# Shaping a nanobody against a bacterial SelT/SelW/SelH family protein

A tryptophan on a helix is the most distinctive residue of this site on a bacterial SelT/SelW/SelH family protein. The starting nanobody meets it with CDR1 and CDR2, while CDR3 lies against neighbouring helical residues. All structures and binding outcomes here come from computational prediction, not from measurement.

Target sequence: MADWKMEAEIEYCVPCGYANLAAWMTSELFQAAGTAIAISLKPGVAGAFKVTVDNQVLWDKKEQGKSPDVMEAKELKAKVINMLESLTKV

Starting nanobody: EVQLVESGGGLVQPGGSLTLSCAASGFTVGINAMAWYRQAPGKKRELVAGINPGDTPSYMDSVKGRFTISRDNAKNSVYLQMNSLRAEDTAVYYCAAEIFQLLGKTYWGQGTLVTVSS

This is the structural model for those sequences.
């Protein structure tokens, strides 16, 4: 049985060509949490790019006005690391 | 075989300009996150500029407005245009790639030295 502790969903606009952005984001989340995070890619509506971890929205293009850049991705990784640490505290 | 080869470093006076180049082989630049890092003696390596697979650039605060990251997919290359150089920009500059097909493993070039002095 897989023993992941967190679930992520990346919703992305297919006709916008955001599949590479979504794939890149999966690799960023994997660097942060490894096998502790289960990651799903979900085709979304036009203009969508949304990263949700355990019902917490970490990025939503409609709110932010842009897709995440390389430096913003490092901040998202840090949030995921902190979330994982909170789940493993006694 | 993944390779990143930096070039374009050198000695330049304050206020001058340099263009750094990074030629990549063994993977496709245009679909991966690419970045420039720098490391001055005795300092930690720091992220200077990045460009995501959607061509969105980002910069550390101290270089915004002076440095421009770009890529040329036809040449499989990434560039850093550095203008208005200052002494604090002196460092070894590294091209870096996060290749998603390899689970985001980071690959580094050998570095190119930029020295800004009178």
């Amino acid at each position: 049985m897989a023993d992941w502790k967190m679930e992520a969903e990346i919703e992305y606009c297919v006709p916008c060509g955001y599949a590479n952005l979504a794939a890149w984001m999966t690799s960023e989340l994997f660097q942060a949490a490894g096998t502790a995070i289960a990651i799903s890619l979900k085709p979304g509506v036009a203009g969508a790019f949304k990263v949700t971890v355990d019902n917490q929205v970490l990025w939503d293009k409609k709110e932010q006005g842009k897709s995440p850049d390389v430096m913003e991705a490092k901040e998202l990784k840090a949030k995921v690391i902190n979330m994982l640490e909170s789940l493993t505290k006694v | 075989e993944v390779q990143l080869v930096e070039s374009g470093g050198g000695l330049v006076q304050p206020g001058g300009s340099l263009t750094l180049s990074c030629a990549a082989s063994g993977f496709t630049v245009g679909i991966n996150a690419m970045a420039w890092y720098r490391q001055a003696p005795g300092k930690k390596r720091e992220l200077v500029a990045g460009i995501n697979p959607g061509d969105t650039p980002s910069y550390m605060d101290s270089v915004k407005g002076r440095f421009t990251i770009s890529r040329d997919n036809a040449k499989n290359s990434v560039y850093l245009q550095m203008n208005s150089l200052r002494a604090e920009d002196t460092a070894v500059y590294y091209c870096a790639a996060e290749i998603f097909q390899l689970l985001g493993k980071t690959y580094w070039g050998q570095g190119t030295l930029v020295t800004v002095s009178s």

Residues are numbered sequentially along each chain, not by an antibody scheme.

## 1. G50R

The binder's Gly50, in CDR2, only grazes target Val70. How does G50R fare against the starting design?

It is predicted to fare far worse, and no reliable binding pose emerges. There is probably too little room here for arginine's long, charged side chain.

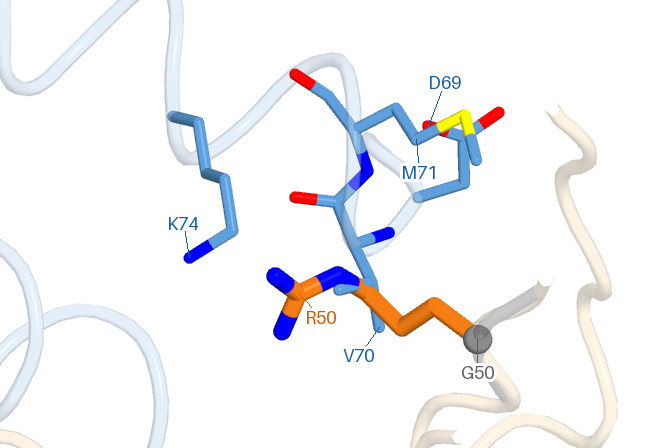
G50R laid onto the earlier pose near target Val70 and Met71, with the old residue gray, the new one orange and the target's residues blue. Dashes in these pictures mark polar contacts in a single prediction; the discussion ignores those that don't recur across predictions.

## 2. S58T

Ser58 in the binder's CDR2 rests against target Asp69 and Met71. Is binding tighter or looser after S58T?

Looser, by prediction, and the binder's placement becomes uncertain. Threonine keeps the hydroxyl but adds a methyl group, which may crowd a close fit.

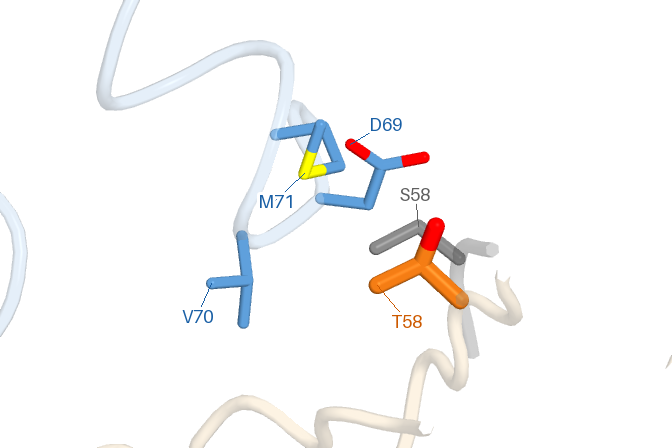
S58T beside target Asp69, Val70 and Met71.

## 3. N52D

The binder's Asn52, in CDR2, touches target Leu21 and Trp24 and hydrogen-bonds to the backbone of Pro68. Does N52D improve affinity?

No, predicted affinity drops. Aspartate still touches both side chains but loses the hydrogen bond, probably because it cannot donate one to the proline's carbonyl. New hydrogen bonds, from binder Ser58 to the target's Met71 backbone and from binder Glu98 to target Trp24 and Gln31, do not compensate.

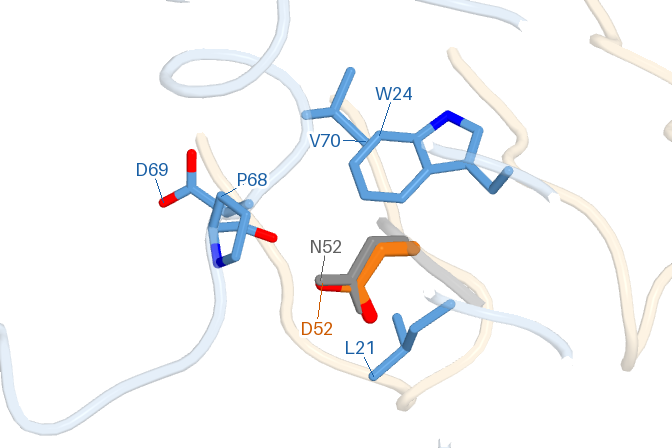
N52D among target Leu21, Trp24 and Pro68.

## 4. N52Y

N52Y puts an aromatic ring in place of the same asparagine, between target Leu21, Trp24 and Pro68. What happens to complex formation?

It is predicted to be strongly disfavoured, with no dependable pose. Tyrosine is probably too large, and like aspartate it lacks the amide that reaches the target's backbone.

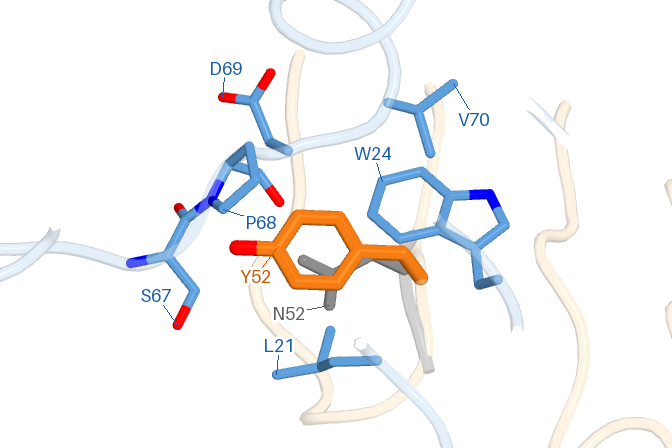
N52Y overlaid on the earlier pose, with target Leu21, Trp24 and Pro68.

## 5. S58D

Would S58D, replacing the binder serine that lies against target Asp69 and Met71, disrupt binding?

Yes, modelled binding is weaker, and the pose is no longer well defined. The carboxylate may be repelled by target Asp69. Since neutral threonine also loses ground, added size could matter as well.

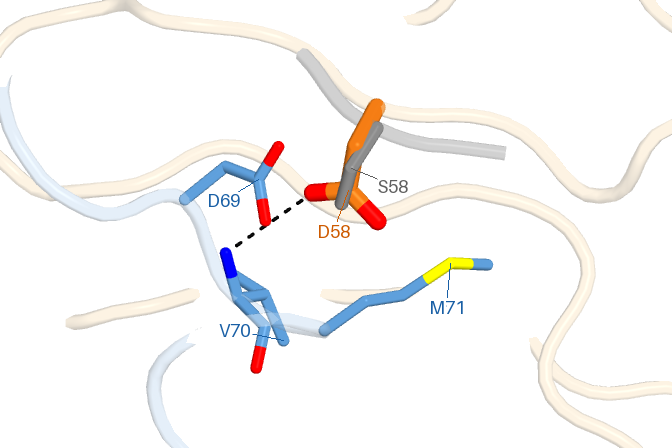
S58D next to target Asp69, Val70 and Met71.

## 6. E98M

Glu98 in the binder's CDR3 sits near another negative charge, target Glu28. Is there any binding penalty from E98M?

None; the prediction is a bonus. Met98 lies against target Trp24, Ser27 and Gln31. Hydrogen bonds appear from binder Ser58 to the target's Met71 backbone, from the binder's Gly104 backbone to target Ser27, and from binder Thr106 to target Gln31, although binder Leu47 leaves target Lys74.

Methionine probably helps both by removing repulsion and by laying a flexible, nonpolar chain along the helix. This variant becomes the best design so far.

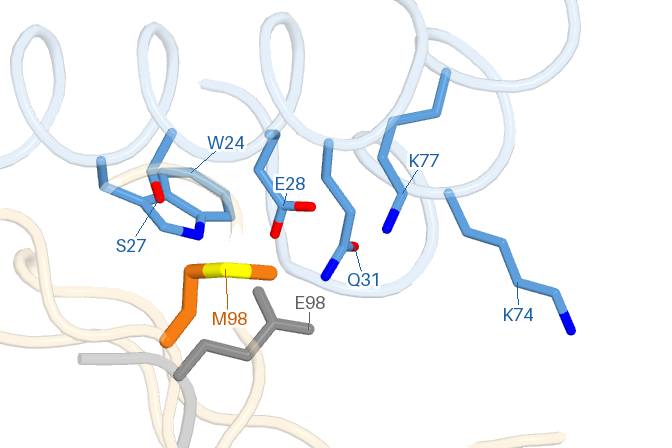
E98M with target Trp24, Ser27, Glu28 and Gln31.

## 7. T56R

The binder's Thr56, in CDR2, just brushes target Asp69. How does T56R compare with the best design so far?

It fares far worse in the prediction and finds no convincing pose. A salt bridge to the aspartate looks plausible, but an opposite charge nearby is no guarantee: arginine may not fit in a useful orientation.

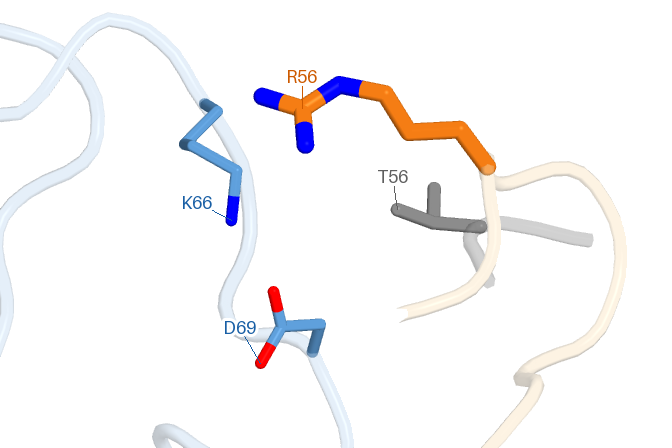
T56R placed on the earlier pose, near target Lys66 and Asp69.

## 8. Y59F

Tyr59 in the binder's CDR2 makes only glancing contact with target Met71. Tighter or looser binding after Y59F?

Neither, really, as computed. Phenylalanine is just as peripheral, suggesting that the hydroxyl contributes little. Binder Met98 gains contact with target Glu28, while the binder's Gly104 backbone loses its bond to target Ser27. The swap is not kept.

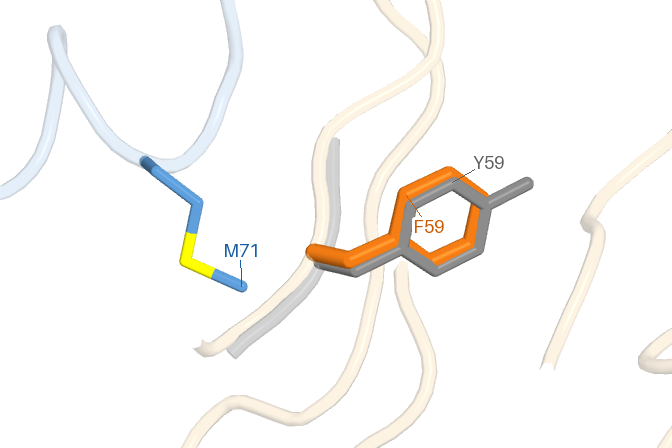
Y59F beside target Met71.

## 9. P53R

The binder's Pro53, in CDR2, nestles against target Asn20, Leu21 and Trp24. Can P53R improve affinity?

No, predicted affinity falls sharply, and no trustworthy pose remains. Proline's compact ring probably suits this largely nonpolar patch and may steady the loop, whereas arginine is long, flexible and charged.

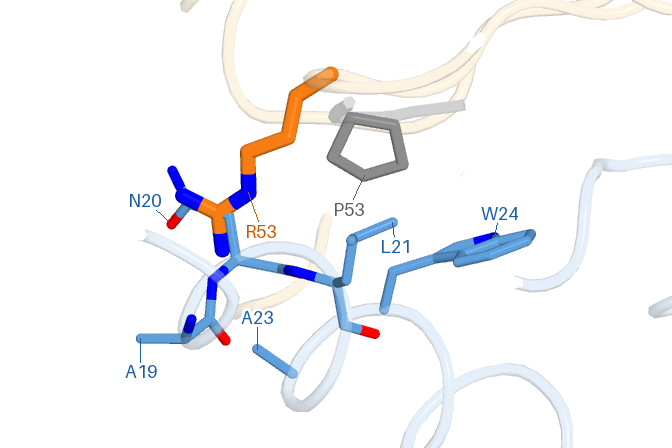
P53R superimposed on the earlier pose, with target Asn20, Leu21 and Trp24.

## 10. G54L

Next along the binder's loop, Gly54 scarcely reaches target Leu21. What does G54L do to complex formation?

Complex formation is predicted to be favoured. Leu54 settles against target Tyr18 and Leu21, probably covering hydrophobic surface that glycine leaves open. The gain comes even though binder Asn52 loses contact with target Leu21 and the binder's Gly104 backbone loses its hydrogen bond to target Gln31. G54L joins E98M in the best design so far.

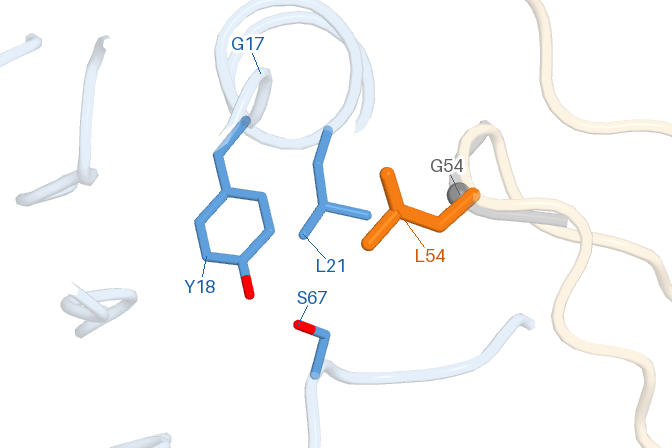
G54L with target Gly17, Tyr18, Leu21 and Ser67.

## 11. N32E

Asn32 in the binder's CDR1 has no lasting contact with the target. Would N32E disrupt binding?

No, it enhances predicted binding. Glu32 makes no steady contact either, but binder Phe100 now reaches target Thr26, and the binder's Gly104 backbone regains its bond to target Gln31. The effect may be indirect, through the seating of CDR3; the contacts do not show how. N32E is carried forward with E98M and G54L.

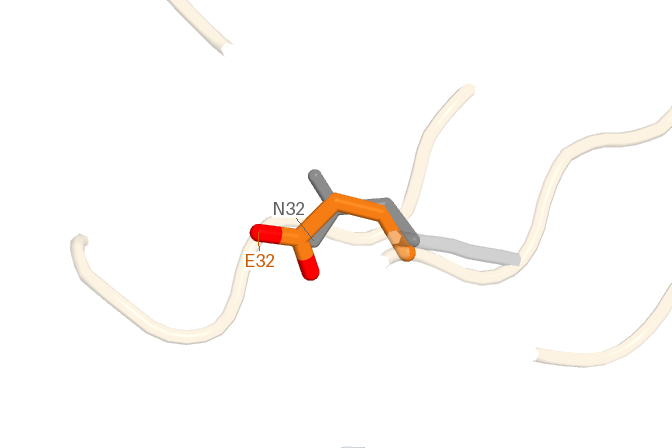
N32E, with no target residue close enough to draw.

## 12. P53F

P53F replaces the binder proline that fits against target Asn20, Leu21 and Trp24 with an aromatic residue. Any binding penalty?

Yes, a large predicted penalty, with the pose left unresolved. Nonpolar phenylalanine suffers as charged arginine does, which points to limited space or a need for proline's backbone shape.

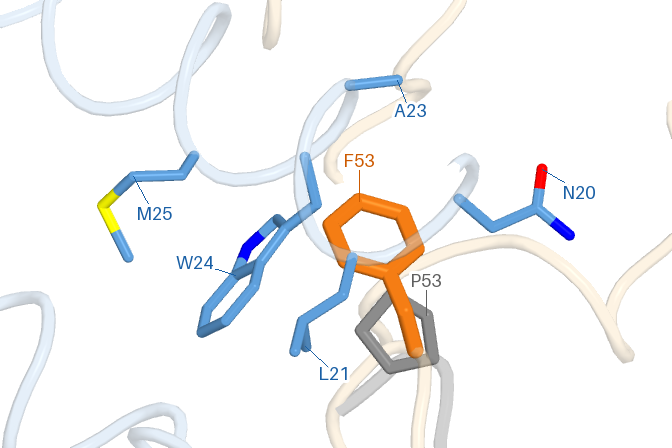
P53F laid onto the earlier pose, near target Asn20, Leu21 and Trp24.

## 13. L54R

The binder's Leu54 leans on target Tyr18 and Leu21. How does L54R fare against the best design so far?

Far worse, according to the prediction. Arg54 still touches target Leu21 but not Tyr18. Binder Pro53 also loses target Leu21, and binder Leu103 loses target Thr26 and Ser27. A charged group seems a poor cover for this hydrophobic patch, and the disturbance appears to reach CDR3.

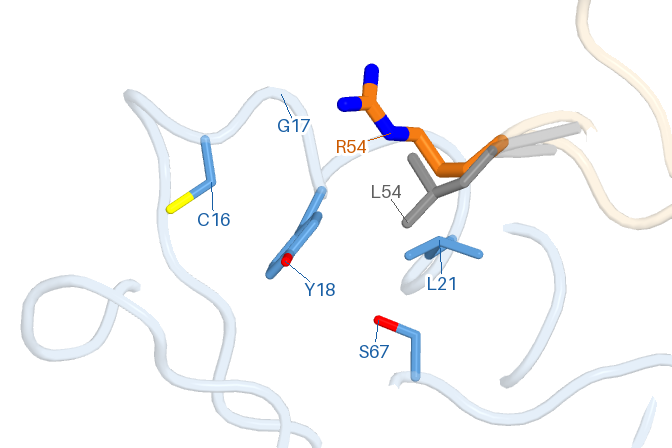
L54R beside target Tyr18, Leu21 and Ser67.

## 14. P57Y

Pro57 in the binder's CDR2 only skims target Asp69. Does P57Y make binding tighter or looser?

Much looser, as modelled. Tyrosine makes the same marginal contact, and binder Met98 parts from target Gln31. These small changes do not explain so large a drop, though proline may be supporting the shape of CDR2.

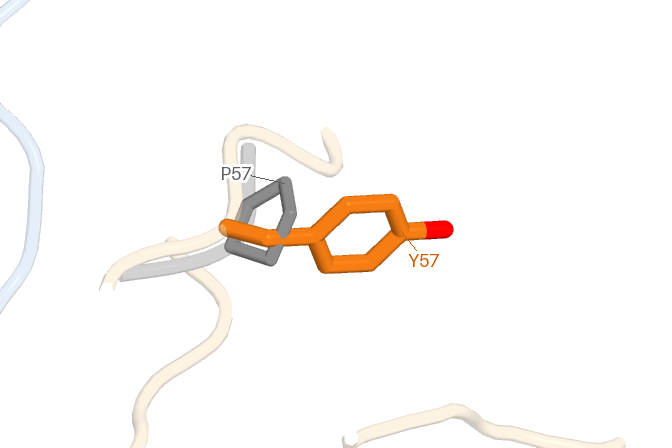
P57Y, with no target residue near enough to be shown.

## 15. A33I

The binder's Ala33, in CDR1, sits against target Trp24. Does A33I raise affinity?

No, computed affinity drops steeply, and the binder has no settled placement. A larger hydrophobic group can bury more of an aromatic ring only if there is room, and isoleucine probably overfills this gap.

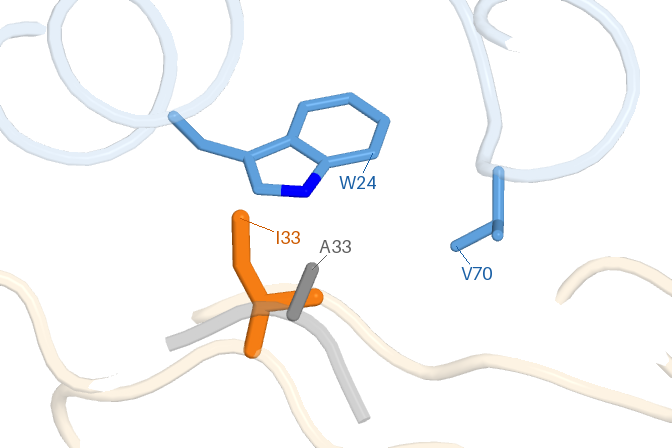
A33I next to target Trp24 and Val70.

## 16. A33L

Leucine branches farther from the backbone than isoleucine does. How does A33L, at the same contact with target Trp24, affect complex formation?

It is predicted to be strongly disfavoured, again without a reliable pose. Moving the branch brings no relief, so bulk is the likelier problem.

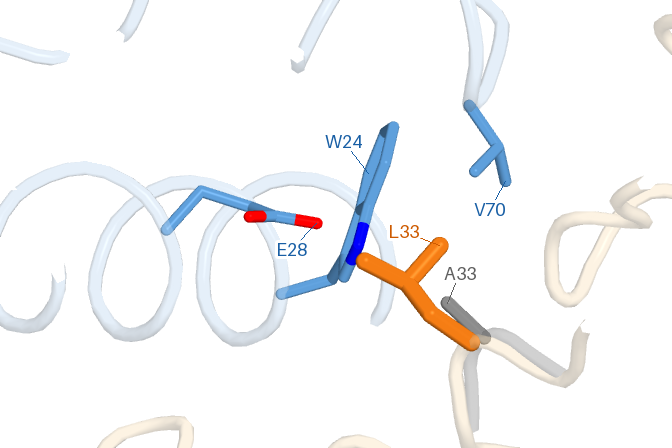
A33L overlaid on the earlier pose, with target Trp24, Glu28 and Val70.

## 17. G50I

Would G50I, adding a nonpolar side chain where the binder's glycine hardly meets target Val70, disrupt binding?

Yes, predicted binding is severely disrupted. Ile50 reaches target Trp24, but the pose shifts: binder Ala33 and Asn52 lose that tryptophan, and binder Leu47 loses target Met71. Binder Tyr37 gains hydrogen bonds to target Glu28 and Gln31 and rests against the latter, without offsetting the losses. Together with G50R, this suggests that glycine leaves space the target needs.

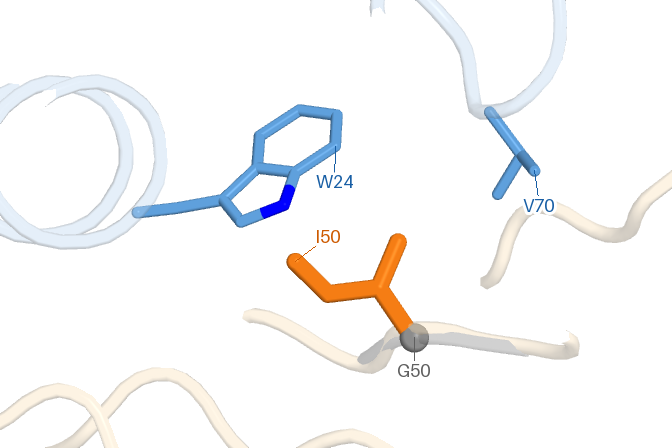
G50I near target Trp24 and Val70, with the old binder laid onto the new pose.

## 18. A33V

A33V adds two methyl groups to the binder alanine beside target Trp24. Does it carry a binding penalty?

Yes, a predicted penalty, though smaller than with isoleucine or leucine. Val33 keeps the tryptophan contact, but binder Met98 loses target Gln31 and binder Phe100 loses target Thr26. Even modest bulk here may ease CDR3 away from the helix.

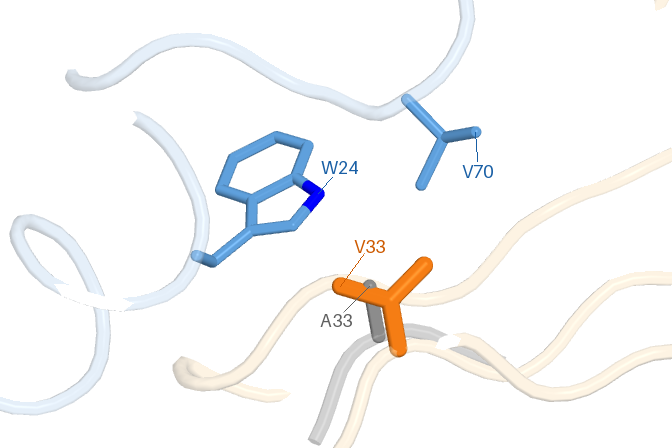
A33V beside target Trp24 and Val70.

## 19. Y59F

With G54L and N32E now present, the binder's Tyr59 still only brushes target Met71. How does Y59F fare in this setting?

About equally, by prediction. Phe59 makes the same faint contact, again suggesting that the hydroxyl matters little. The best design so far keeps its tyrosine.

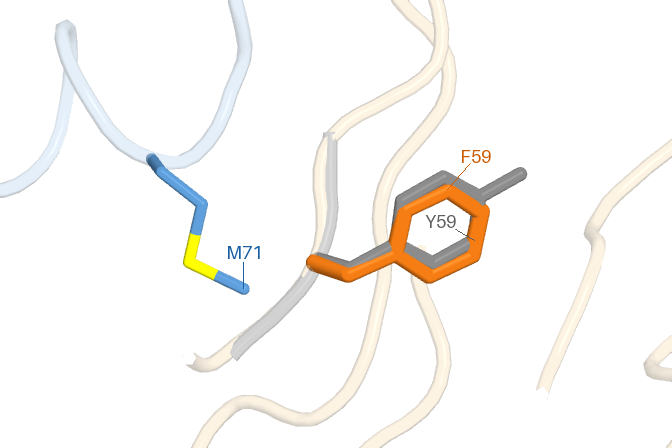
Y59F with target Met71.

## What this target wants from a binder

The best design overall carries N32E, G54L and E98M. It is predicted to bind far better than the start, with a confidently modelled interface.

Final nanobody: EVQLVESGGGLVQPGGSLTLSCAASGFTVGIEAMAWYRQAPGKKRELVAGINPLDTPSYMDSVKGRFTISRDNAKNSVYLQMNSLRAEDTAVYYCAAMIFQLLGKTYWGQGTLVTVSS

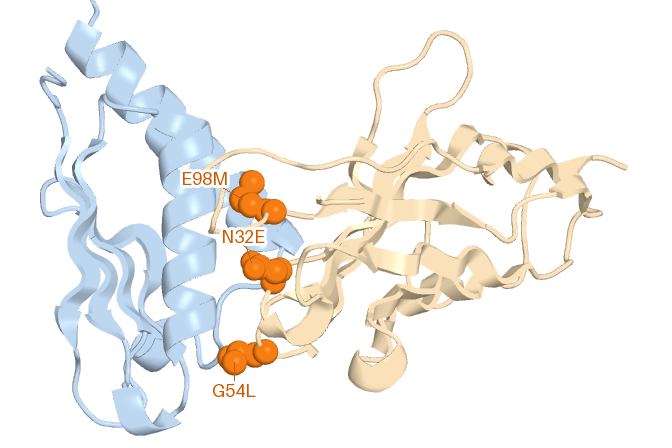
The whole final complex, with the target pale blue, the binder pale orange and the side chains changed by N32E, G54L and E98M as orange spheres.

The predictions favour a close fit of small residues around target Trp24. Binder Ala33, Asn52 and Pro53 touch the tryptophan, Gly50 appears to leave it room, and Asn52's amide bonds to the target's Pro68 backbone. Nearby, the binder's small, neutral Ser58 suits target Asp69 and Met71, while framework Leu47 covers target Val70 and Met71.

Nonpolar side chains are favoured at binder position 54, where leucine meets target Tyr18 and Leu21, and at 98, where methionine ends up against target Ser27, Glu28 and Gln31. Binder Phe100 and Leu103 extend the packing along the target helix from Ala23 to Phe30, and the binder's Thr106 and Gly104 backbone hydrogen-bond to target Gln31, though no swap tests these residues. Glutamate is favoured at binder position 32, apparently indirectly, and tyrosine and phenylalanine serve equally at 59.

In the binder, the predictions argue against extra bulk at 33, 50, 52 and 58, negative charge at 52, 58 and 98, arginine at 54 or 56, and large replacements for Pro53 or Pro57. They favour preserving the compact centre and adding nonpolar contact where there is room around it.